A binder for this site on RadC, a DNA repair protein from Bacillota, has to satisfy two kinds of chemistry. Greasy phenylalanine and leucine side chains sit near the start of the target chain, beside a strand with acidic residues and backbone groups available for hydrogen bonding. Our binder is a nanobody, with both chains numbered sequentially. All structures and binding effects here are model predictions, and experiments might tell a different story.

Target sequence: MKRNIFLFFQFLGDVDREHFVVICLDTKNQPTAINVCHVGSLNASLVHPREVMKPAILSNAASILVGHNHPSGNSEPSQEDIQVTRKLVEAGKIMGIELLDHIVIGEDEFVSLKEKGYI

Starting nanobody: EVQLLESGGGLVQPGGSLRLSCAASGRTDAIVAMAWFRQAPGKERELVSEIVGERDKSYADSVKGRFTISRDNSKNTLYLQMNSLKPEDTAVYYCNAVVDEGDYHRQYWGQGTLVTVSS

This is the structural model for those sequences.
């Protein structure tokens, strides 16, 4: 069954600051944990793979989904978003915890970085 | 652009049934998913059920076995059959559609329809 993964991150449309969230998934792609890894302006040094992978390892995740919001309402991914995504793909390959997608949430709109070819 | 219009809410006794409808108009051929959400007083909006494409349905645990989502593509209408209603089902129910806009996905919301379950 295919599920609209944007809905896992819907609460990010209601927050007034940038949040970066990790959803940990089991082998059946069911959510087992959700963690807010960062609040405030994103950059690659603040959203480090160790902060994303730590909850994933501790929850024995098979894979992860990540998402973050743009308070501006624009869902276009920034260069920082792309950098973080690429680092998480590489960390996931090393750790055996695949990054399935990164969802960028704006005002009533979203972008999948997997659909855009960054994953 | 997509417009959504809900109907079918009302007052019903515990154990009763209601059928909600959501008529979609506009660019309905670009809709990739539709869903029902609800928001009870003092609570956050929550996903009740979704349908991806024509056949991939899912339900919140609290409504499984009691609610059935369906979609009639010839009428561009989404339905929610609600059986065995309980007081905790009282909420404003919202229709949601996710539309593929090409560069991004956009969601659209209806105005909501109130369901009240009380003796």
């Amino acid at each position: 069954m295919k599920r609209n993964i944007f809905l896992f991150f819907q609460f990010l449309g209601d927050v007034d600051r940038e949040h970066f969230v990790v959803i940990c998934l089991d082998t059946k792609n069911q959510p087992t944990a959700i963690n807010v890894c960062h609040v405030g302006s994103l950059n690659a040094s603040l959203v480090h793979p160790r902060e994303v992978m730590k909850p994933a390892i501790l929850s024995n995740a098979a894979s992860i989904l990540v998402g973050h919001n743009h308070p501006s309402g624009n869902s276009e991914p920034s260069q920082e978003d792309i950098q973080v995504t690429r680092k998480l793909v590489e960390a996931g390959k090393i750790m055996g915890i695949e990054l399935l997608d990164h969802i960028v949430i704006g005002e009533d709109e979203f972008v999948s970085l997997k659909e855009k070819g960054y994953i | 652009e997509v417009q959504l219009l809900e109907s079918g809410g009302g007052l019903v006794q515990p154990g009763g049934s209601l059928r909600l409808s959501c008529a979609a108009s506009g660019r309905t051929d670009a809709i990739v998913a539709m869903a029902w959400f609800r928001q009870a007083p003092g609570k956050e909006r929550e996903l009740v059920s979704e349908i991806v494409g024509e056949r991939d349905k899912s339900y919140a645990d609290s409504v499984k076995g009691r609610f059935t989502i369906s979609r009639d593509n010839s009428k561009n209408t989404l339905y929610l059959q609600m059986n065995s209603l309980k007081p905790e089902d009282t909420a404003v129910y919202y229709c949601n559609a996710v539309v593929d806009e090409g560069d991004y996905h956009r969601q659209y919301w209806g105005q909501g329809t109130l369901v009240t379950v009380s003796s």

The nanobody begins with its framework and CDR2 against target residues K2 to Q10, and CDR3 along D108 to F110. Each step mutates the current lead, the best design so far, and is compared with it.

Problem: What does H to Y at position 105, in CDR3, do?

Solution: Predicted affinity is higher, making this the current lead. Histidine packs against target F110 and pairs with its backbone. Tyrosine keeps that arrangement, adds packing on target F6 and E115, and hydrogen bonds to E115, while binder V32 picks up target M1. A longer ring with a polar tip seems suited to this mixed surface.

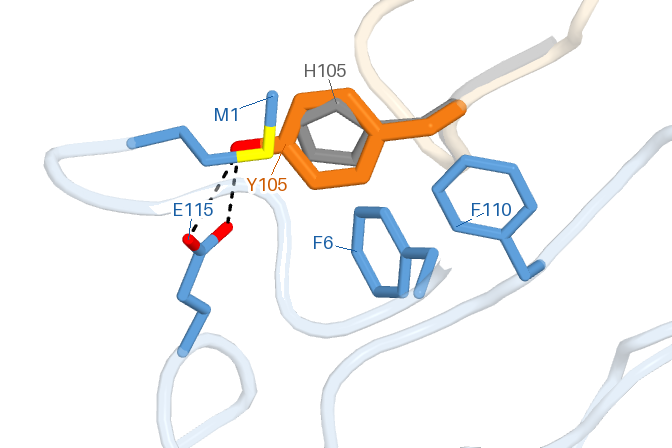
H to Y at position 105 near target F6, F110 and E115, with the old side chain gray, the new one orange and the target blue. Throughout, dashed lines are the polar contacts of just the one model drawn; the text follows the consensus of the predictions, so the two can differ.

Problem: How does Q to L at position 107, also in CDR3, fare?

Solution: It is predicted to be beneficial and is carried forward. Leucine gives up glutamine's side-chain hydrogen bonds to target Q10 and D108, but keeps the backbone pairing with D108 and packs against F9 and F110. The pose shifts, bringing binder A33, A35 and F37 onto target F6. Covering aromatic rings apparently outweighs the lost polar bonds.

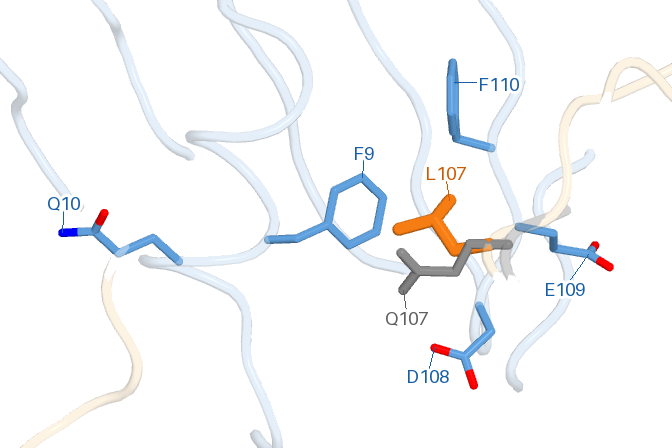
Q to L at position 107, with target F9, Q10, D108 and F110.

Problem: What about A to W at position 35 in CDR1, with Y to A at position 104 in CDR3?

Solution: The pair scores below the current lead. Tryptophan still meets target F6, but binder A33 loses that ring, and binder F37 loses target F9 and Q10. Alanine at 104 only grazes target E109, where tyrosine packs. Either mutation could be responsible.

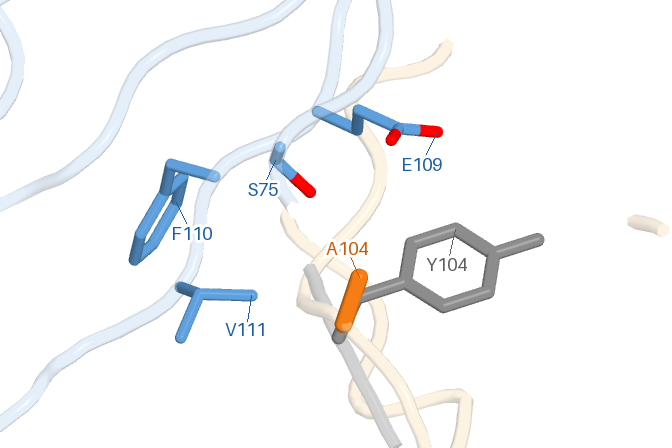
Y to A at position 104, with target S75, E109, F110 and V111.

Problem: What follows from A to L at position 33 in CDR1, plus V to W at position 98 in CDR3?

Solution: Predicted affinity is much lower. Both original residues fit against target M1 and F6, and the valine also touches F110. In the shifted pose, both replacements lie on target F11, with tryptophan also reaching F8 and I34. The original space may be too tight for this pair.

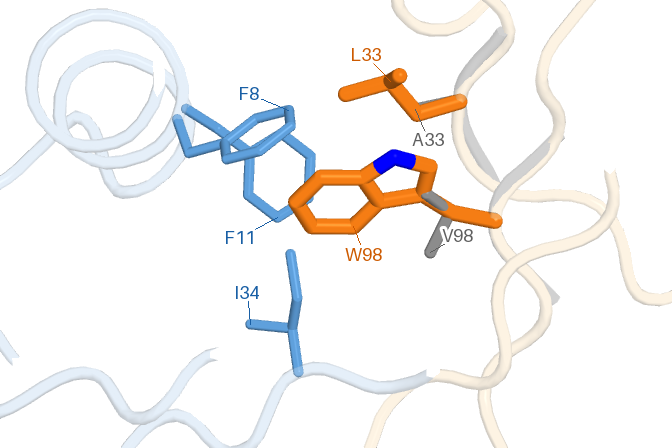
A to L at position 33 and V to W at position 98, with target F8, F11 and I34 and the old binder overlaid on the new pose.

Problem: How does the design respond to D to G at position 56, in CDR2?

Solution: The mutation is predicted to be strongly deleterious. Aspartate forms a salt bridge with target R3, whereas glycine makes no lasting contact. The binder shifts, and its A35 and F37 leave target F6, suggesting that the charge pair helps hold it in place.

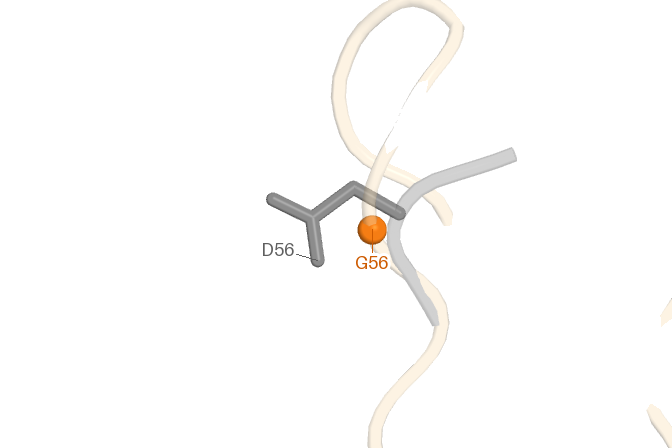
D to G at position 56, with the old binder overlaid on the new pose and no target residue close enough to show.

Problem: What is the effect of M to W at position 34, in CDR1?

Solution: Predicted affinity is lower. Either side chain only brushes target F6. Elsewhere, binder F37 loses target F9, and binder E44 approaches the like-charged target D14. The cost may be indirect, since this position usually faces the nanobody's core.

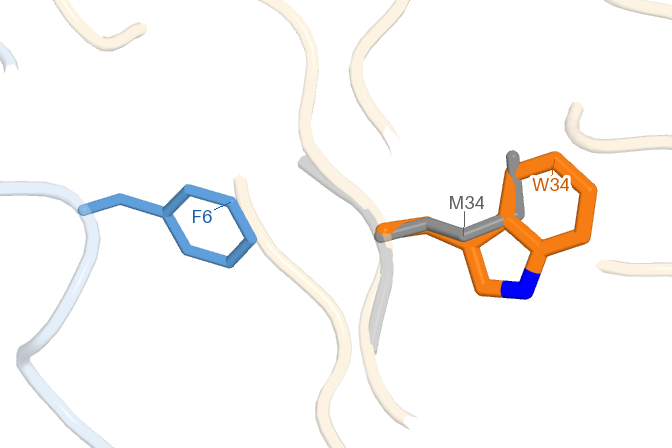
M to W at position 34, with target F6.

Problem: Where do R to H at position 106 and L to Y at position 107 take CDR3?

Solution: Far below the current lead. Histidine trades arginine's salt bridge with target E109 for a hydrogen bond to the D108 backbone. Tyrosine keeps its backbone pairing but packs on target F6 instead of F9, and binder L47 loses its contacts with target F6 and Q10. Lost charge and added bulk are both plausible causes.

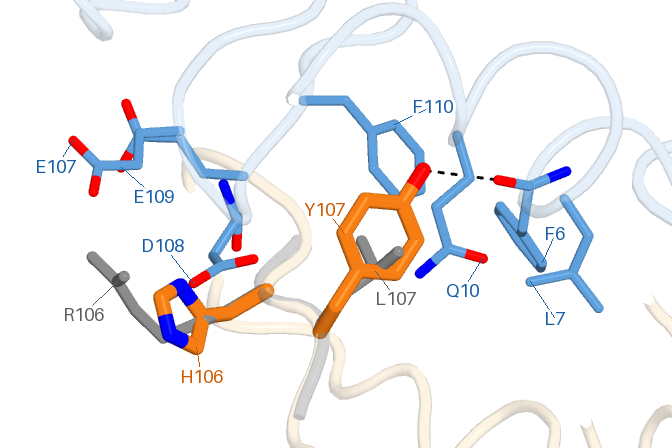
R to H at position 106 and L to Y at position 107, with target F6, D108, E109 and F110.

Problem: What happens with Y to W at position 104?

Solution: Predicted affinity is far lower. The binder adopts a different pose, with tryptophan against target N35, P55, L58 and S59 rather than E109. Being aromatic is apparently not enough to stand in for this tyrosine.

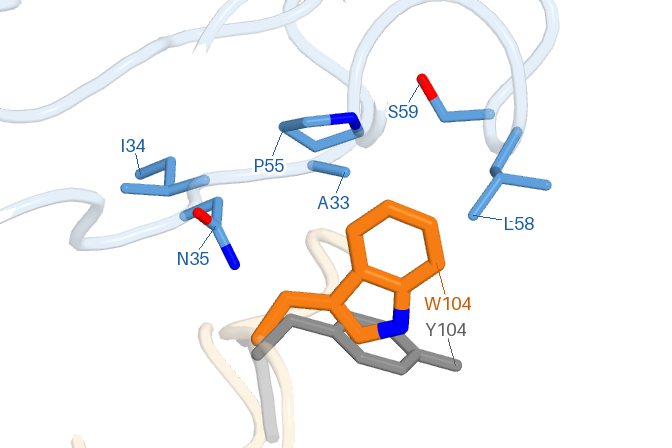
Y to W at position 104, with target N35, P55, L58 and S59 and the old binder overlaid on the new pose.

Problem: What about S to G at position 58 in CDR2, with E to M at position 101 in CDR3?

Solution: The pair scores far above the current lead and replaces it. Neither original residue has a lasting target contact, nor does the methionine, and glycine only skims target R3. However, binder E50 now packs on R3, and binder K57 makes a backbone hydrogen bond with it. Glycine may let CDR2 settle closer, and removing a negative charge may help near the acidic strand, but the two effects cannot be separated.

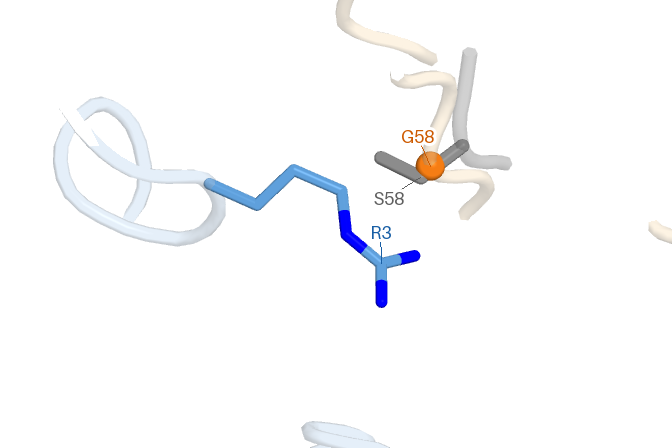
S to G at position 58, with target R3.

Problem: How does Y to G at position 104 compare?

Solution: It is predicted to be strongly deleterious. The packing on target E109 disappears, leaving faint contact with F110 and V111, and binder A33 loses target M1. With both smaller and larger replacements faring poorly, tyrosine's particular shape probably matters.

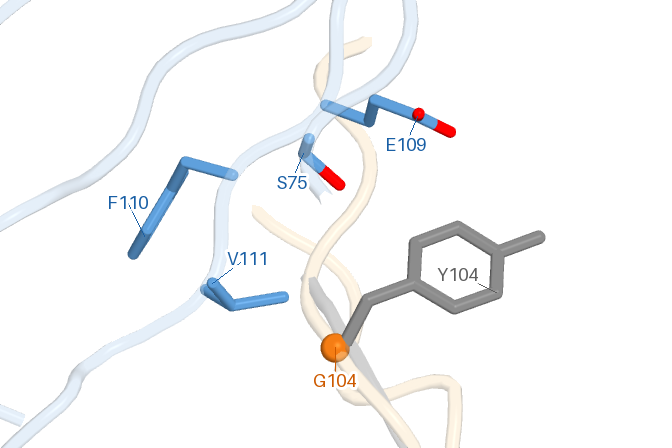
Y to G at position 104, with target E109, F110 and V111.

Problem: What does A to W at position 35 do on its own?

Solution: Predicted affinity is much lower. Alanine rests on target F6, but tryptophan ends up on F8 and F11 in a shifted pose, and binder A33 loses target M1 and F6. A small residue here probably leaves room for the F6 ring.

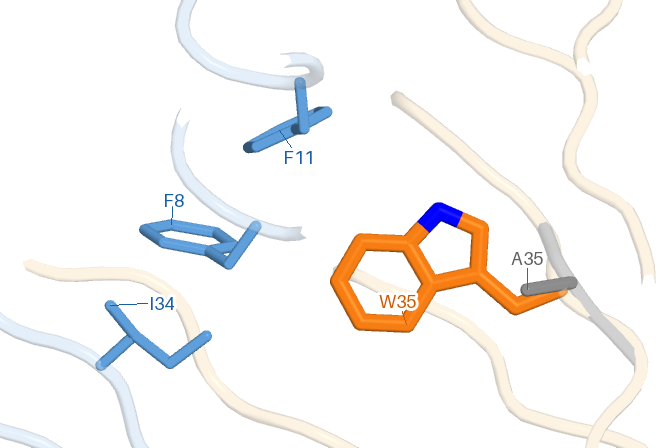
A to W at position 35, with target F8 and F11 and the old binder overlaid on the new pose.

Problem: What comes of V to Y at position 98, with Y to K at position 105?

Solution: This variant scores far below the current lead. The original residues both pack on target F110, and Y105 also hydrogen bonds to target E115. The mutant has no reliable predicted pose, so its contacts cannot explain the result or single out either mutation.

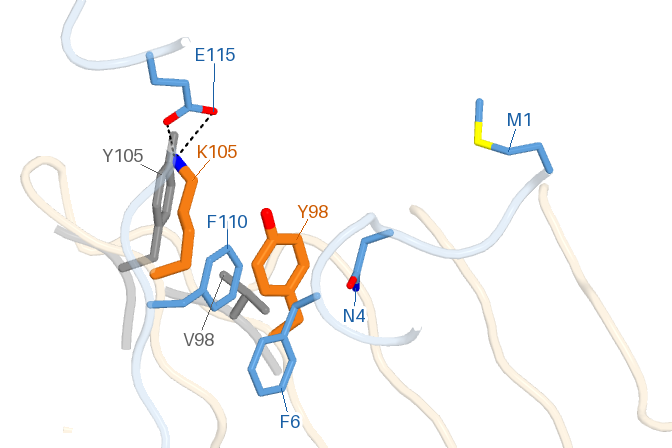
V to Y at position 98 and Y to K at position 105, with target M1, F6, F110 and E115.

Problem: How about G to R at position 58?

Solution: Predicted affinity is far lower. Glycine lies beside target R3, while arginine finds no stable partner and the binder docks differently. A bulky positive side chain next to another arginine may bring both crowding and repulsion.

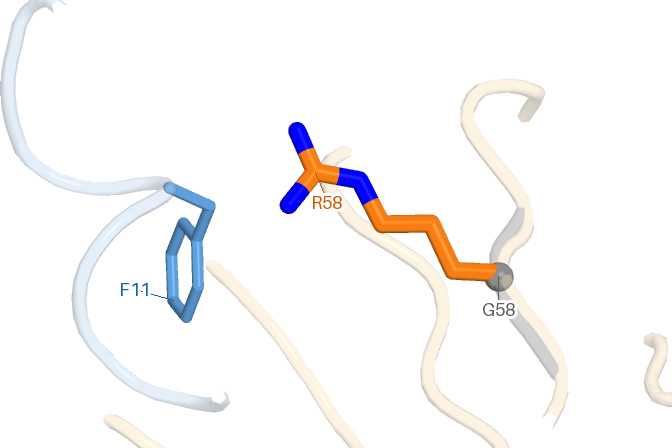
G to R at position 58, with target F11 and the old binder overlaid on the new pose.

Problem: What is the result of D to S at position 29, in CDR1?

Solution: It is predicted to be about neutral, so the current lead stays. Neither residue keeps contact with the target, consistent with a position outside the interface.

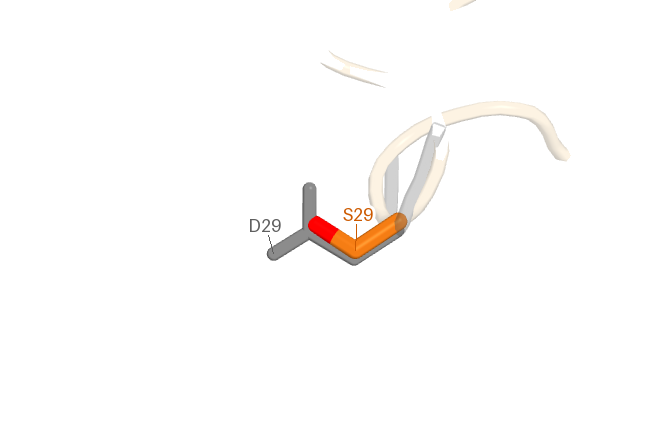
D to S at position 29, with no target residue close enough to show.

Problem: And D to S at position 103, in CDR3?

Solution: This is predicted to be strongly deleterious. D103 makes a backbone hydrogen bond with target K116, while serine merely brushes target N35 in a different pose. Aspartate may shape the loop or complement the lysine's charge, though the contacts do not settle this.

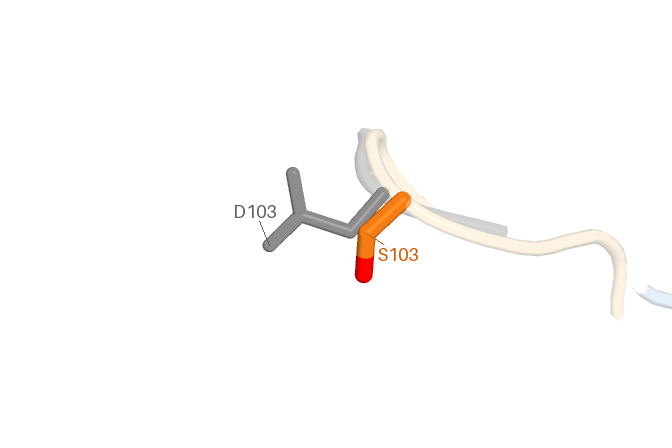
D to S at position 103, with the old binder overlaid on the new pose and no target residue close enough to show.

Problem: What does R to Y at position 106 change?

Solution: Predicted affinity is much lower. In the current lead, arginine only lightly touches target E107, D108 and E109. Tyrosine packs on target A33 in a shifted pose, and binder F37 loses target F9. Such light contacts hardly explain the drop, but attraction to the acidic stretch might, which would also fit the histidine variant.

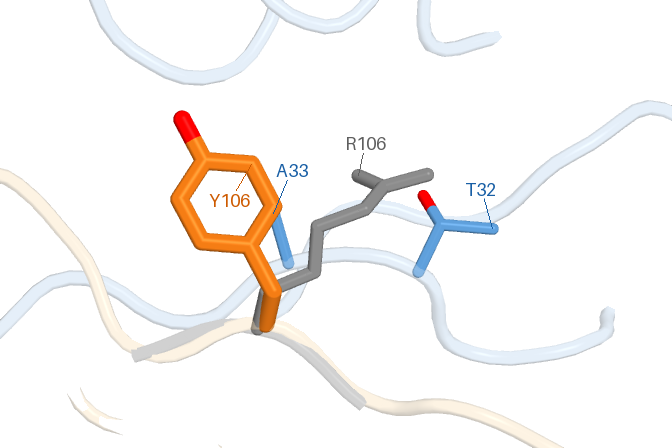
R to Y at position 106, with target T32 and A33 and the old binder overlaid on the new pose.

Problem: How does A to L at position 33 fare alone?

Solution: It scores far below the current lead. Alanine packs on target M1 and F6, whereas leucine only grazes K2. The pose shifts, breaking hydrogen bonds from binder L47 to target Q10 and from binder E50 to the target N4 backbone. Leucine seems too large here, even without tryptophan at 98.

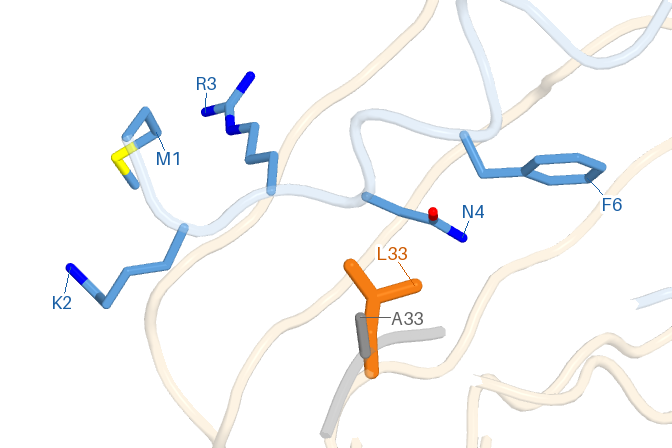
A to L at position 33, with target M1, K2 and F6.

Problem: What about V to L at position 52, in CDR2?

Solution: Predicted affinity is essentially unchanged, and the mutation is not kept. Leucine retains valine's packing on target M1 and R3 and adds K2, while binder E50 loses R3. The gain and loss may cancel.

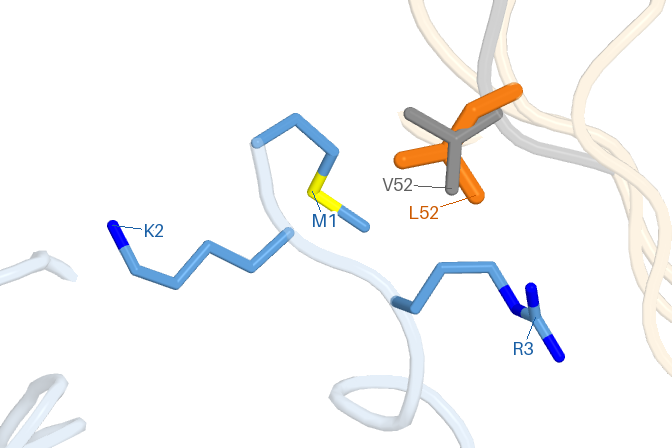
V to L at position 52, with target M1, K2 and R3.

The best design overall carries H to Y at position 105, Q to L at position 107, S to G at position 58 and E to M at position 101. Its interface is confidently modelled, and its predicted affinity is far higher than at the start.

Final nanobody: EVQLLESGGGLVQPGGSLRLSCAASGRTDAIVAMAWFRQAPGKERELVSEIVGERDKGYADSVKGRFTISRDNSKNTLYLQMNSLKPEDTAVYYCNAVVDMGDYYRLYWGQGTLVTVSS

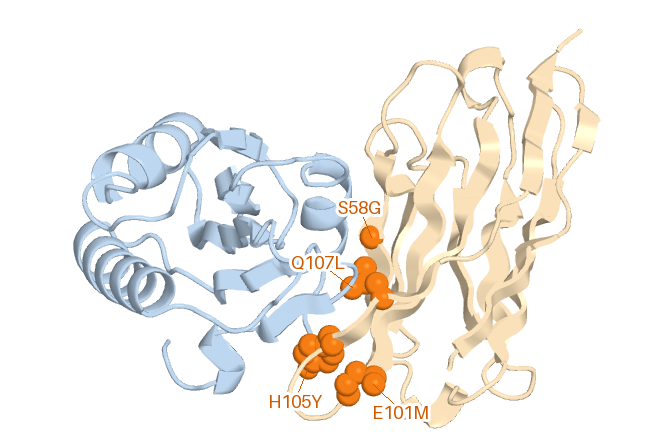
The final complex, with the target pale blue, the binder pale orange and the side chains that differ from the start as orange spheres.

For this target, the predictions favor a snug hydrophobic seat for F6, built from small binder residues A33, A35 and V98 and flanked by F37 and L47. Along target D108 to F110, they favor backbone pairing from a tyrosine at 105 that also reaches target E115, and from a leucine at 107 that covers target F9 and F110. Binder D103, Y104 and positively charged R106 are best kept. Near target R3, the preferred arrangement is an acidic residue at 56 and glycine at 58, the latter introduced only together with M101.

Serine at binder position 29 and leucine at 52 appear tolerated. The predictions argue against added bulk at 33, 34 and 35, arginine at 58, and stripping the charge from 56, 103 or 106.